Scientist: A glutamate sits in a loop beside a largely hydrophobic patch on our target, an ABM domain-containing protein from Rhodobacterales. How does the antibody Fv meet it?

Target: MTEAVIIELQPLPGQYTRLAVLVKQMVEQVREYPGCLQADTLLAPDRNEIAIFQRWETAEAFSDYLIWRSKQEDFAQLHTLLAAEPGFKSFALGTGA

Starting Fv: VH: QVQLQESGPGLVKPSETLSLTCTVSGFYIGLYERHWVRQAPGKGLEWLGVIDFDGDTDYNTPFTSRLTISVDTSKNQFSLKLSSVTAADTAVYYCARQFFPFAFHWGQGTLVTVSS VL: EIVLTQSPDFQSVTPKEKVTITCRASQSIGDYLHWYQQKPDQSPKLLIKHKNLLSSGIPSRFSGSGSGTDFTLTINSLEAEDAATYYCQQLYSGKHTFGQGTKLEIK

Predicted starting complex, target first:
Amino acid sequence: MTEAVIIELQPLPGQYTRLAVLVKQMVEQVREYPGCLQADTLLAPDRNEIAIFQRWETAEAFSDYLIWRSKQEDFAQLHTLLAAEPGFKSFALGTGA
Amino acid sequence: QVQLQESGPGLVKPSETLSLTCTVSGFYIGLYERHWVRQAPGKGLEWLGVIDFDGDTDYNTPFTSRLTISVDTSKNQFSLKLSSVTAADTAVYYCARQFFPFAFHWGQGTLVTVSS
Amino acid sequence: EIVLTQSPDFQSVTPKEKVTITCRASQSIGDYLHWYQQKPDQSPKLLIKHKNLLSSGIPSRFSGSGSGTDFTLTINSLEAEDAATYYCQQLYSGKHTFGQGTKLEIK
Repeated sequence: MTEAVIIELQPLPGQYTRLAVLVKQMVEQVREYPGCLQADTLLAPDRNEIAIFQRWETAEAFSDYLIWRSKQEDFAQLHTLLAAEPGFKSFALGTGA
Repeated sequence: QVQLQESGPGLVKPSETLSLTCTVSGFYIGLYERHWVRQAPGKGLEWLGVIDFDGDTDYNTPFTSRLTISVDTSKNQFSLKLSSVTAADTAVYYCARQFFPFAFHWGQGTLVTVSS
Repeated sequence: EIVLTQSPDFQSVTPKEKVTITCRASQSIGDYLHWYQQKPDQSPKLLIKHKNLLSSGIPSRFSGSGSGTDFTLTINSLEAEDAATYYCQQLYSGKHTFGQGTKLEIK
């Protein structure tokens, strides 16, 4: 079953641009990961937030990706730029989307 | 927002098994580590153990023979069983979840009294 | 096993004073130390993450420092609401241990 996920990231003060660069690189990689249908970076500098929209063939594919990501060096680098843990929200796609 | 709530009997007799369940509400990615911590009246926080997404457990040394932590992913629940309890096991029990390496998100805590 | 030893166990303090609480680890834990505040009948509240990063909504009078084995929590101008018990926690090893706690009371 297709899963849509929004990942919300809160940068530390002064780290918005560094986070945006890292997230762009991570999003380019996730687009090539098995089962990823779509990944986009969403920017909201006025509220100091970066989000990632992703669509996956299955919830399992997303979970496999996230476990793989957690073992990469860029994931360790990510936590040094964040004020809090990432927020994860799951959605079903609406009819006609 | 993810919330945790402990549930189970508030009173347990000595020598019996203390059994608690932590129910996680909200979106739950399987990557979280799941912890149990307790606090005896007037005492400090005592980490009991953890179970990860693969079901691997690690228990605090004094509890290795008595403690079992388990997960039911279909119900978004994880559980604590502590066997052969005594009055020394009377405490507030907290469940917590962790996206490593970030800090714990704690439940409300539930008092369990071990008494005849 | 990593043991965290806090000092002092108890301190009676006057509002507006500077208060210092220490946490010493039995072996190096790098920067993987958190500080919690706990008021009676409440769950622990995260104050400081990774030795010196303020948690969201924590007043700037709180600060953390140190590394390796020696860590310090500082309250630069104590307020009455800061009366609580404070714990350090290490996240360096798989066994997540706590210091024994430091209770602050207002004179």

Colleague: All structures and binding effects here are computed, not measured. Numbering is sequential along each chain; H: and L: mark the binder's heavy and light chains, and target residues have no prefix. That glutamate, Glu85, makes a salt bridge with H:Arg97 and a hydrogen bond with H:His105. Their CDR-H3 neighbours cover the nearby helix and loop, while CDR-H1 lies against Leu66, Ile67, Phe88 and Ser90. Each step edits the best design so far, the parent.

Scientist: Were the binder to carry H:Ile29Asn + H:Pro101Leu + H:Phe102Gly, how would it fare?

Colleague: Likely worse than the parent. H:Ile29 originally touches Leu66 and Phe88, H:Pro101 touches His79, and H:Phe102 spans His79, Leu82, Ala84 and Glu85. The variant has no reliable pose, so lost hydrophobic surface is only a plausible cause.

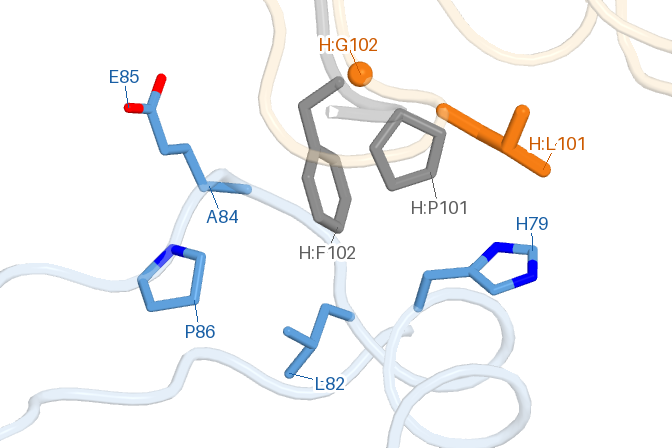
H:Phe102Gly and H:Pro101Leu near His79, Leu82 and Glu85, with old side chains gray, new ones orange and target residues blue. Each close-up shows one of several predicted models, with close polar atoms joined by dashes; the text counts only contacts that most of the models share.

Scientist: Is H:Leu31Lys + H:Phe53Tyr + H:Arg97Gln expected to hurt binding?

Colleague: Yes, it is predicted to. The new contacts are uncertain, but lysine brings charge to where H:Leu31 meets the nonpolar Leu66 and Ile67, and glutamine cannot keep the Glu85 salt bridge. H:Phe53, in CDR-H2, only grazes Ile67 beforehand.

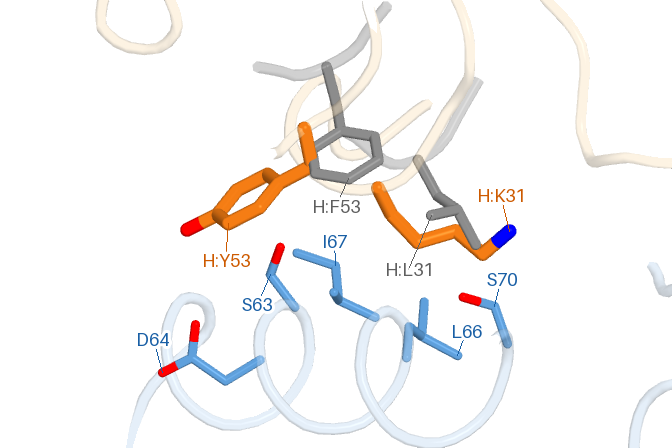
H:Leu31Lys and H:Phe53Tyr near Leu66, Ile67 and Ser70.

Scientist: Is H:Phe102Leu alone an upgrade?

Colleague: No, a predicted downgrade. Leucine is still hydrophobic, but probably cannot cover His79, Leu82, Ala84 and Glu85 as the broad ring does. Its own placement is unresolved.

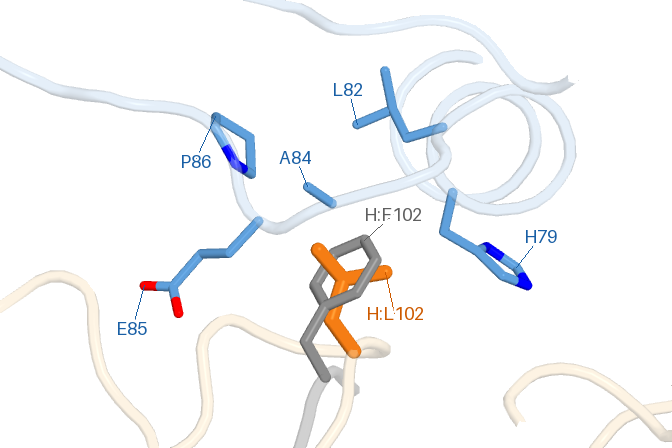
H:Phe102Leu beside His79, Leu82, Ala84 and Glu85.

Scientist: How does H:Leu31Ile alter recognition of the target?

Colleague: Predicted recognition improves, making this the parent. Both isomers contact Leu66 and Ile67, but H:Phe53 now reaches Lys71 and H:Phe99 reaches His79. Branching closer to the backbone may seat the neighbouring loops more snugly.

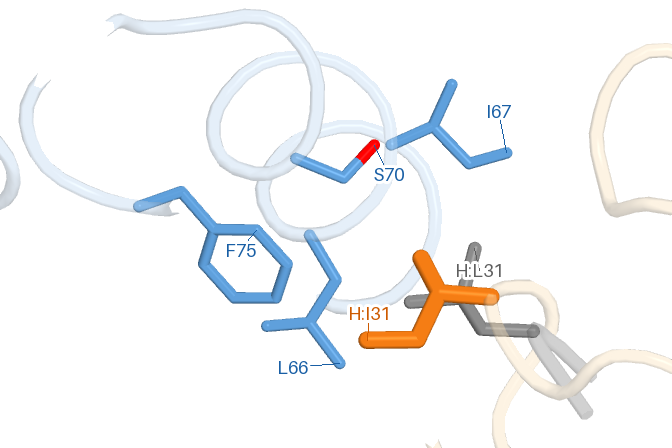
H:Leu31Ile beside Leu66, Ile67, Ser70 and Phe75.

Scientist: With H:Ile31Leu + H:Phe102Leu + H:Ala103Val, is predicted binding weaker than the parent's, or stronger?

Colleague: Far weaker, the predictions suggest. This step undoes the last gain, removes the ring from Leu82, Ala84 and Glu85, and enlarges a residue that just brushes Glu85. Without a dependable pose, I cannot apportion the loss.

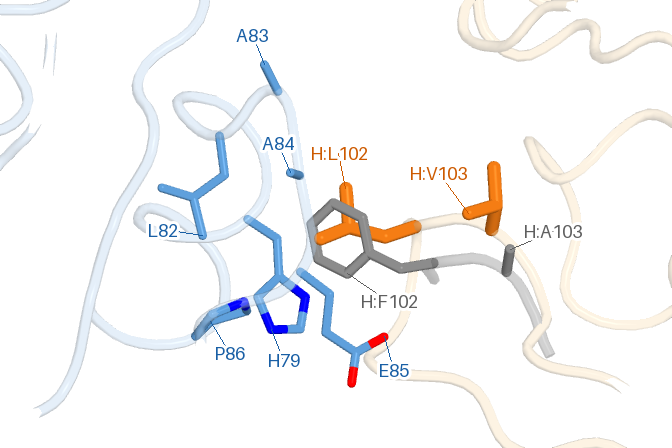
H:Phe102Leu and H:Ala103Val near Leu82, Ala84 and Glu85.

Scientist: How would the binder fare with H:Phe53Asn + H:Phe102Leu?

Colleague: Likely worse than the parent. Two rings go, one resting on Lys71 and one on the Glu85 loop. Smaller replacements presumably bury less surface, though their contacts are unknown.

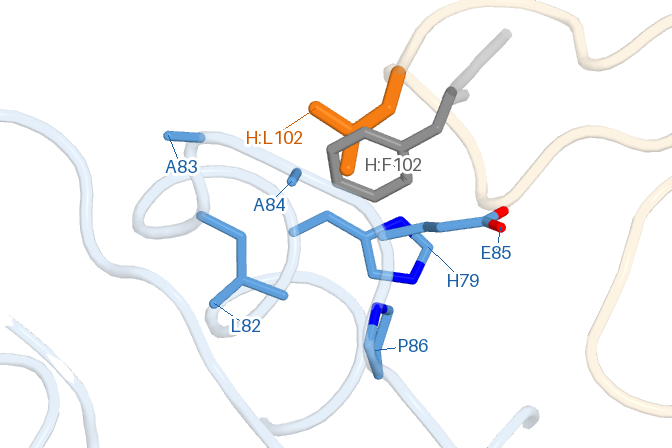
H:Phe102Leu with His79 and the loop from Leu82 to Pro86.

Scientist: Does H:Ile29Met + H:Phe102Leu + L:Lys51Ala hurt predicted binding?

Colleague: Yes, expected binding suffers, and no clear pose emerges. In the parent, H:Ile29 contacts Leu66 and Phe88, while L:Lys51 in CDR-L2 has no steady partner. Losing the H:Phe102 ring could suffice, so the other edits remain unjudged.

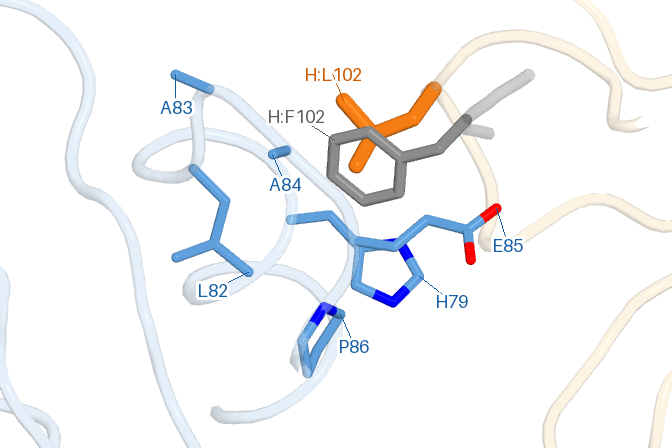
H:Phe102Leu near Leu82, Ala84 and Glu85.

Scientist: Is H:Tyr32Leu + L:Lys49Tyr an upgrade?

Colleague: No, more of a sidegrade in the predictions, so the parent stays. The framework residue L:Lys49 only skims Ala84, whereas tyrosine lies against Ala83 and Ala84. H:Leu32 gives up a faint Phe88 contact. Elsewhere, H:Ile31 gains Ser70 and Phe75 while H:Ile29 loses Leu66, so the changes may cancel.

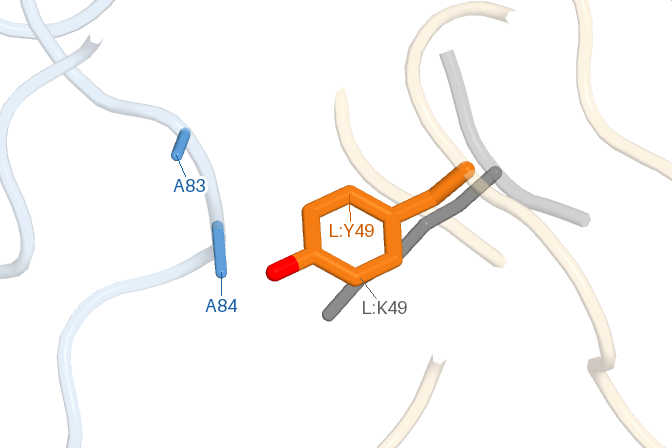
L:Lys49Tyr beside Ala83 and Ala84.

Scientist: How does H:Asp54Tyr + H:Phe100His + H:Ala103Arg alter recognition?

Colleague: Predicted recognition worsens sharply. In the parent, H:Asp54 lightly touches Lys71, H:Ala103 lightly touches Glu85, and H:Phe100 makes a backbone hydrogen bond to His79. Arginine might seem to suit Glu85, but it or the tyrosine could crowd the interface. No trustworthy pose settles the cause.

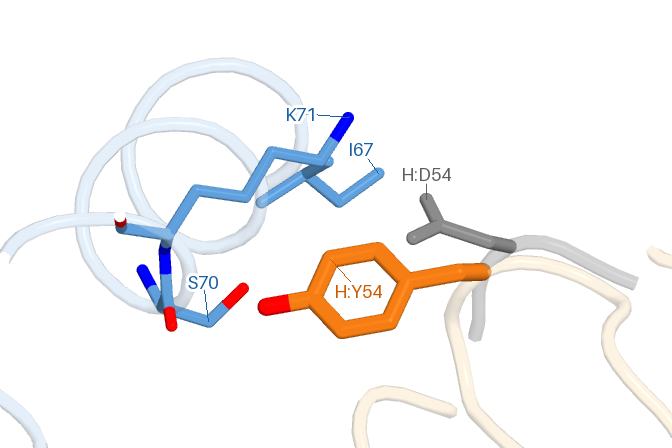
H:Asp54Tyr near Ile67, Ser70 and Lys71, with the variant laid onto the parent's pose.

Scientist: Would H:Gly30Phe + H:Phe100Trp weaken predicted binding or strengthen it?

Colleague: It is expected to strengthen it, and both edits carry forward. Glycine scarcely reaches Ser63, whereas H:Phe30 rests on Ile67. H:Trp100 keeps the backbone hydrogen bond to His79. Added hydrophobic cover on the helix is a reasonable explanation, though neither edit is tested alone.

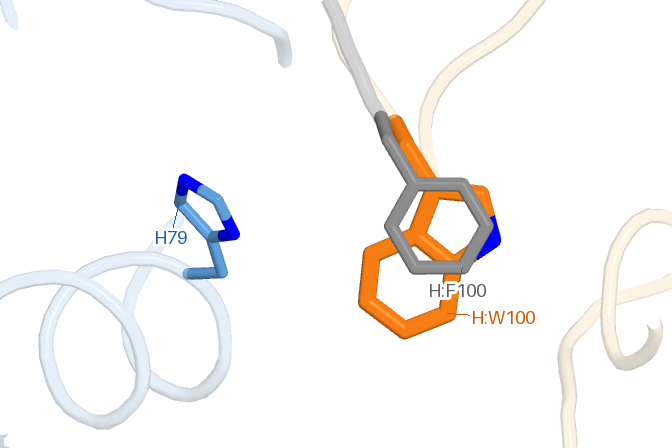
H:Phe100Trp beside His79.

Scientist: Were this parent to carry H:Phe102Leu, how would it fare?

Colleague: Likely far worse. The ring here spans His79, Leu82, Ala84 and Glu85, and the leucine variant cannot be placed with confidence. The gains elsewhere apparently do not make that ring dispensable.

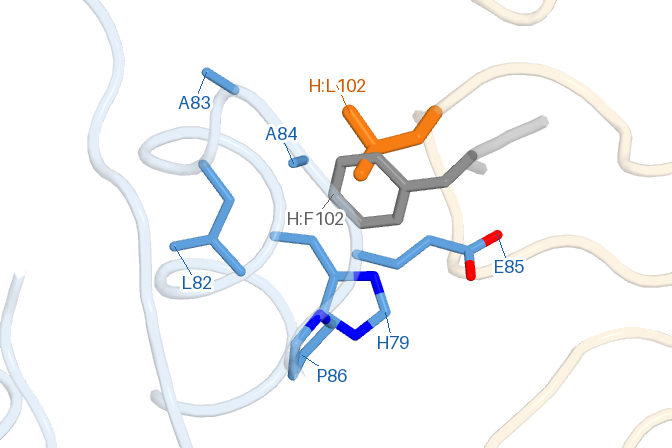
H:Phe102Leu among His79, Leu82, Ala84 and Glu85.

Scientist: Does H:Tyr32His + H:Phe99Leu + H:His105Arg hurt computed binding?

Colleague: No, it is predicted to help, and this becomes the parent. H:His32 trades tyrosine's faint Phe88 contact for a hydrogen bond to Glu85, while H:Arg105 loses histidine's hold on that glutamate. H:Leu99 keeps Phe75 but releases His79, Glu85, Pro86 and Phe88.

The pose shifts: H:Phe30 gains Ser63, H:Pro101 gains Ala76 and H:Phe102 gains Phe75, while L:Leu53 leaves Ala83. The smaller leucine may let CDR-H3 settle against the helix.

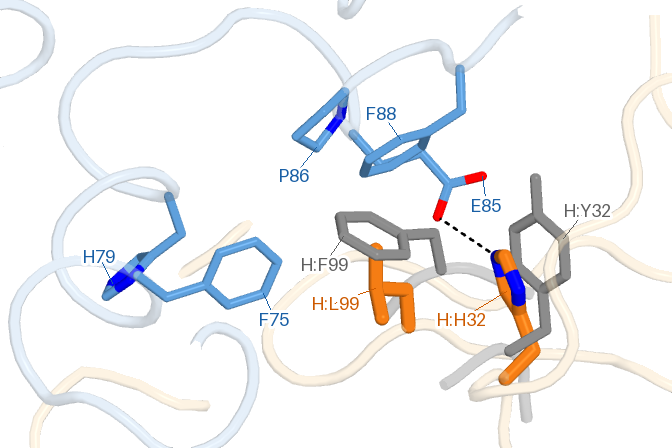
H:Phe99Leu and H:Tyr32His near Phe75, Glu85 and Phe88.

Scientist: Is H:Phe53Tyr + H:Leu99Phe + H:Phe102Leu an upgrade?

Colleague: No, a large predicted downgrade, with no settled pose. The parent's H:Phe102 nestles among Phe75, Leu78, His79 and the Glu85 loop, and H:Leu99 also meets Phe75. Swapping ring and leucine may spoil that fit. The effect of editing H:Phe53, on Ile67, cannot be separated out.

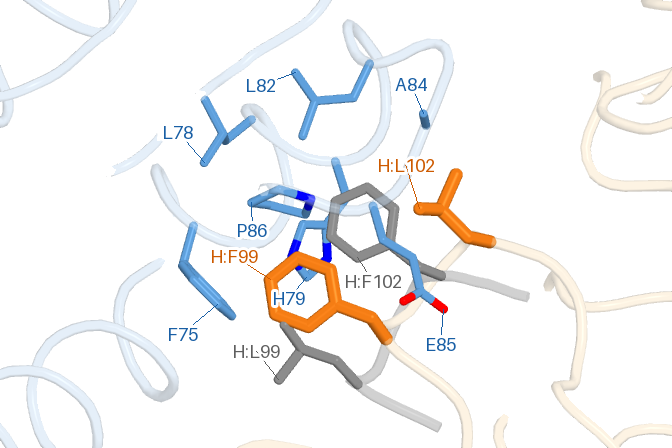
H:Phe102Leu and H:Leu99Phe near Phe75, Leu78, His79 and Glu85.

Scientist: What does H:His32Tyr + H:Leu99Phe do to recognition?

Colleague: Computed recognition worsens greatly. H:Tyr32 loses the hydrogen bond to Glu85, and H:Phe99 regains Glu85, Pro86 and Phe88. The pose moves, giving H:Arg105 a salt bridge to Glu85 and H:Trp100 a backbone hydrogen bond to His79. Yet H:Pro101 loses Ala76, and H:Phe102 loses Phe75 and Leu78. I infer that the new contacts do not repay those lost.

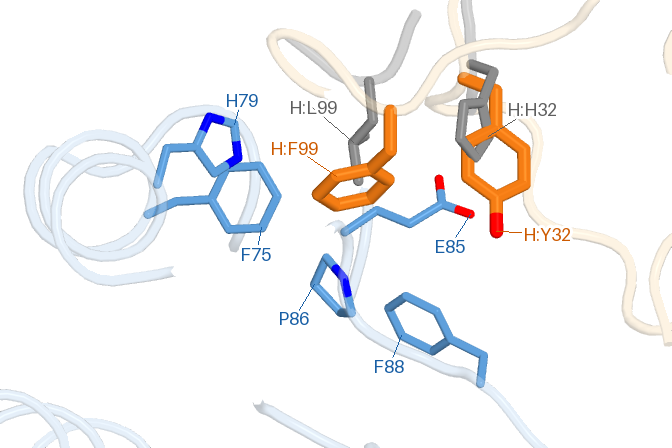
H:Leu99Phe and H:His32Tyr near Phe75, Glu85, Pro86 and Phe88.

Scientist: Would H:His32Tyr + H:Phe53Tyr + H:Arg105His make predicted binding weaker or stronger?

Colleague: It is expected to be stronger, so this becomes the parent. H:Tyr32 again only grazes Glu85, but H:His105 lies against that glutamate and hydrogen-bonds to it, where arginine has no stable contact. H:Tyr53 keeps the contact with Ile67. Since H:Tyr32 is tolerated here, the previous step's loss may owe more to H:Phe99, although H:His105 could be compensating.

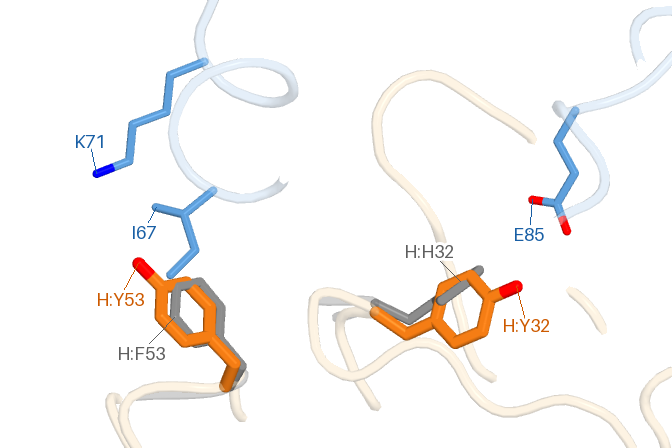
H:Phe53Tyr and H:His32Tyr with Ile67, Lys71 and Glu85.

Scientist: How would a binder carrying H:Leu99Phe + H:Trp100Gly + H:Phe102Leu fare?

Colleague: Likely far worse than the parent. H:Phe99 spreads from Phe75 onto His79, Leu82, Glu85 and Pro86, while H:Leu102 leaves the helix and meets only Ala83, Ala84 and Glu85. H:Gly100 skims His79 in place of tryptophan's light touch on Phe75 and Ala76.

The binder repositions: H:Tyr28 gains Phe62 and Leu66, and H:Ile31 gains Phe88, but H:Phe27 loses Phe88, Lys89 and Ser90. A ring at H:99 seems a poor substitute for one at H:102.

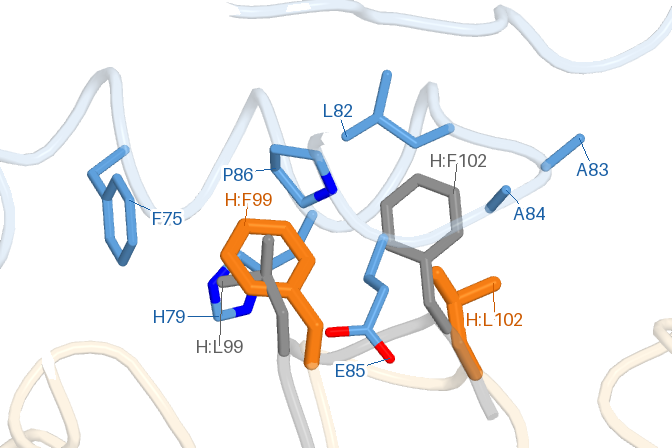
H:Phe102Leu and H:Leu99Phe near Phe75, His79 and Glu85, with the parent laid onto the new pose.

Scientist: Which design is best overall?

Colleague: The one carrying H:Gly30Phe + H:Leu31Ile + H:Phe53Tyr + H:Phe99Leu + H:Phe100Trp. Its predicted binding is far better than the starting design's, and its modelled interface is moderately confident.

Final Fv: VH: QVQLQESGPGLVKPSETLSLTCTVSGFYIFIYERHWVRQAPGKGLEWLGVIDYDGDTDYNTPFTSRLTISVDTSKNQFSLKLSSVTAADTAVYYCARQLWPFAFHWGQGTLVTVSS VL: EIVLTQSPDFQSVTPKEKVTITCRASQSIGDYLHWYQQKPDQSPKLLIKHKNLLSSGIPSRFSGSGSGTDFTLTINSLEAEDAATYYCQQLYSGKHTFGQGTKLEIK

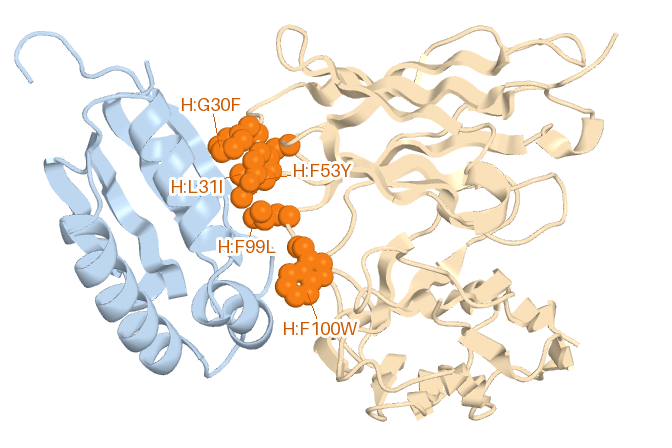
The whole final complex, with the target pale blue, the binder pale orange and side chains that differ from the start as orange spheres.

Scientist: What does this target want from a binder?

Colleague: The predictions most clearly favor phenylalanine at H:102, against Phe75, Leu78, His79 and the adjoining loop, accompanied by H:Pro101 and the smaller hydrophobe H:Leu99. For Glu85, they favor positively charged H:Arg97 plus a histidine hydrogen bond, from H:105 in the best design.

They also favor hydrophobic cover from CDR-H1: H:Phe27 and H:Ile29 on Phe88, and H:Phe30 and H:Ile31 on the Leu66 helix, joined by CDR-H2's aromatic H:Tyr53. The light chain supports the edge, chiefly around His79.

They argue against shrinking H:Phe102 and, less directly, against restoring H:Phe99, putting polar residues on the Leu66 patch, neutralising H:Arg97 or enlarging H:Ala103. Only the preferences for H:Phe102 and H:Ile31 over leucine rest on isolated edits; the others are inferred from contacts and combinations.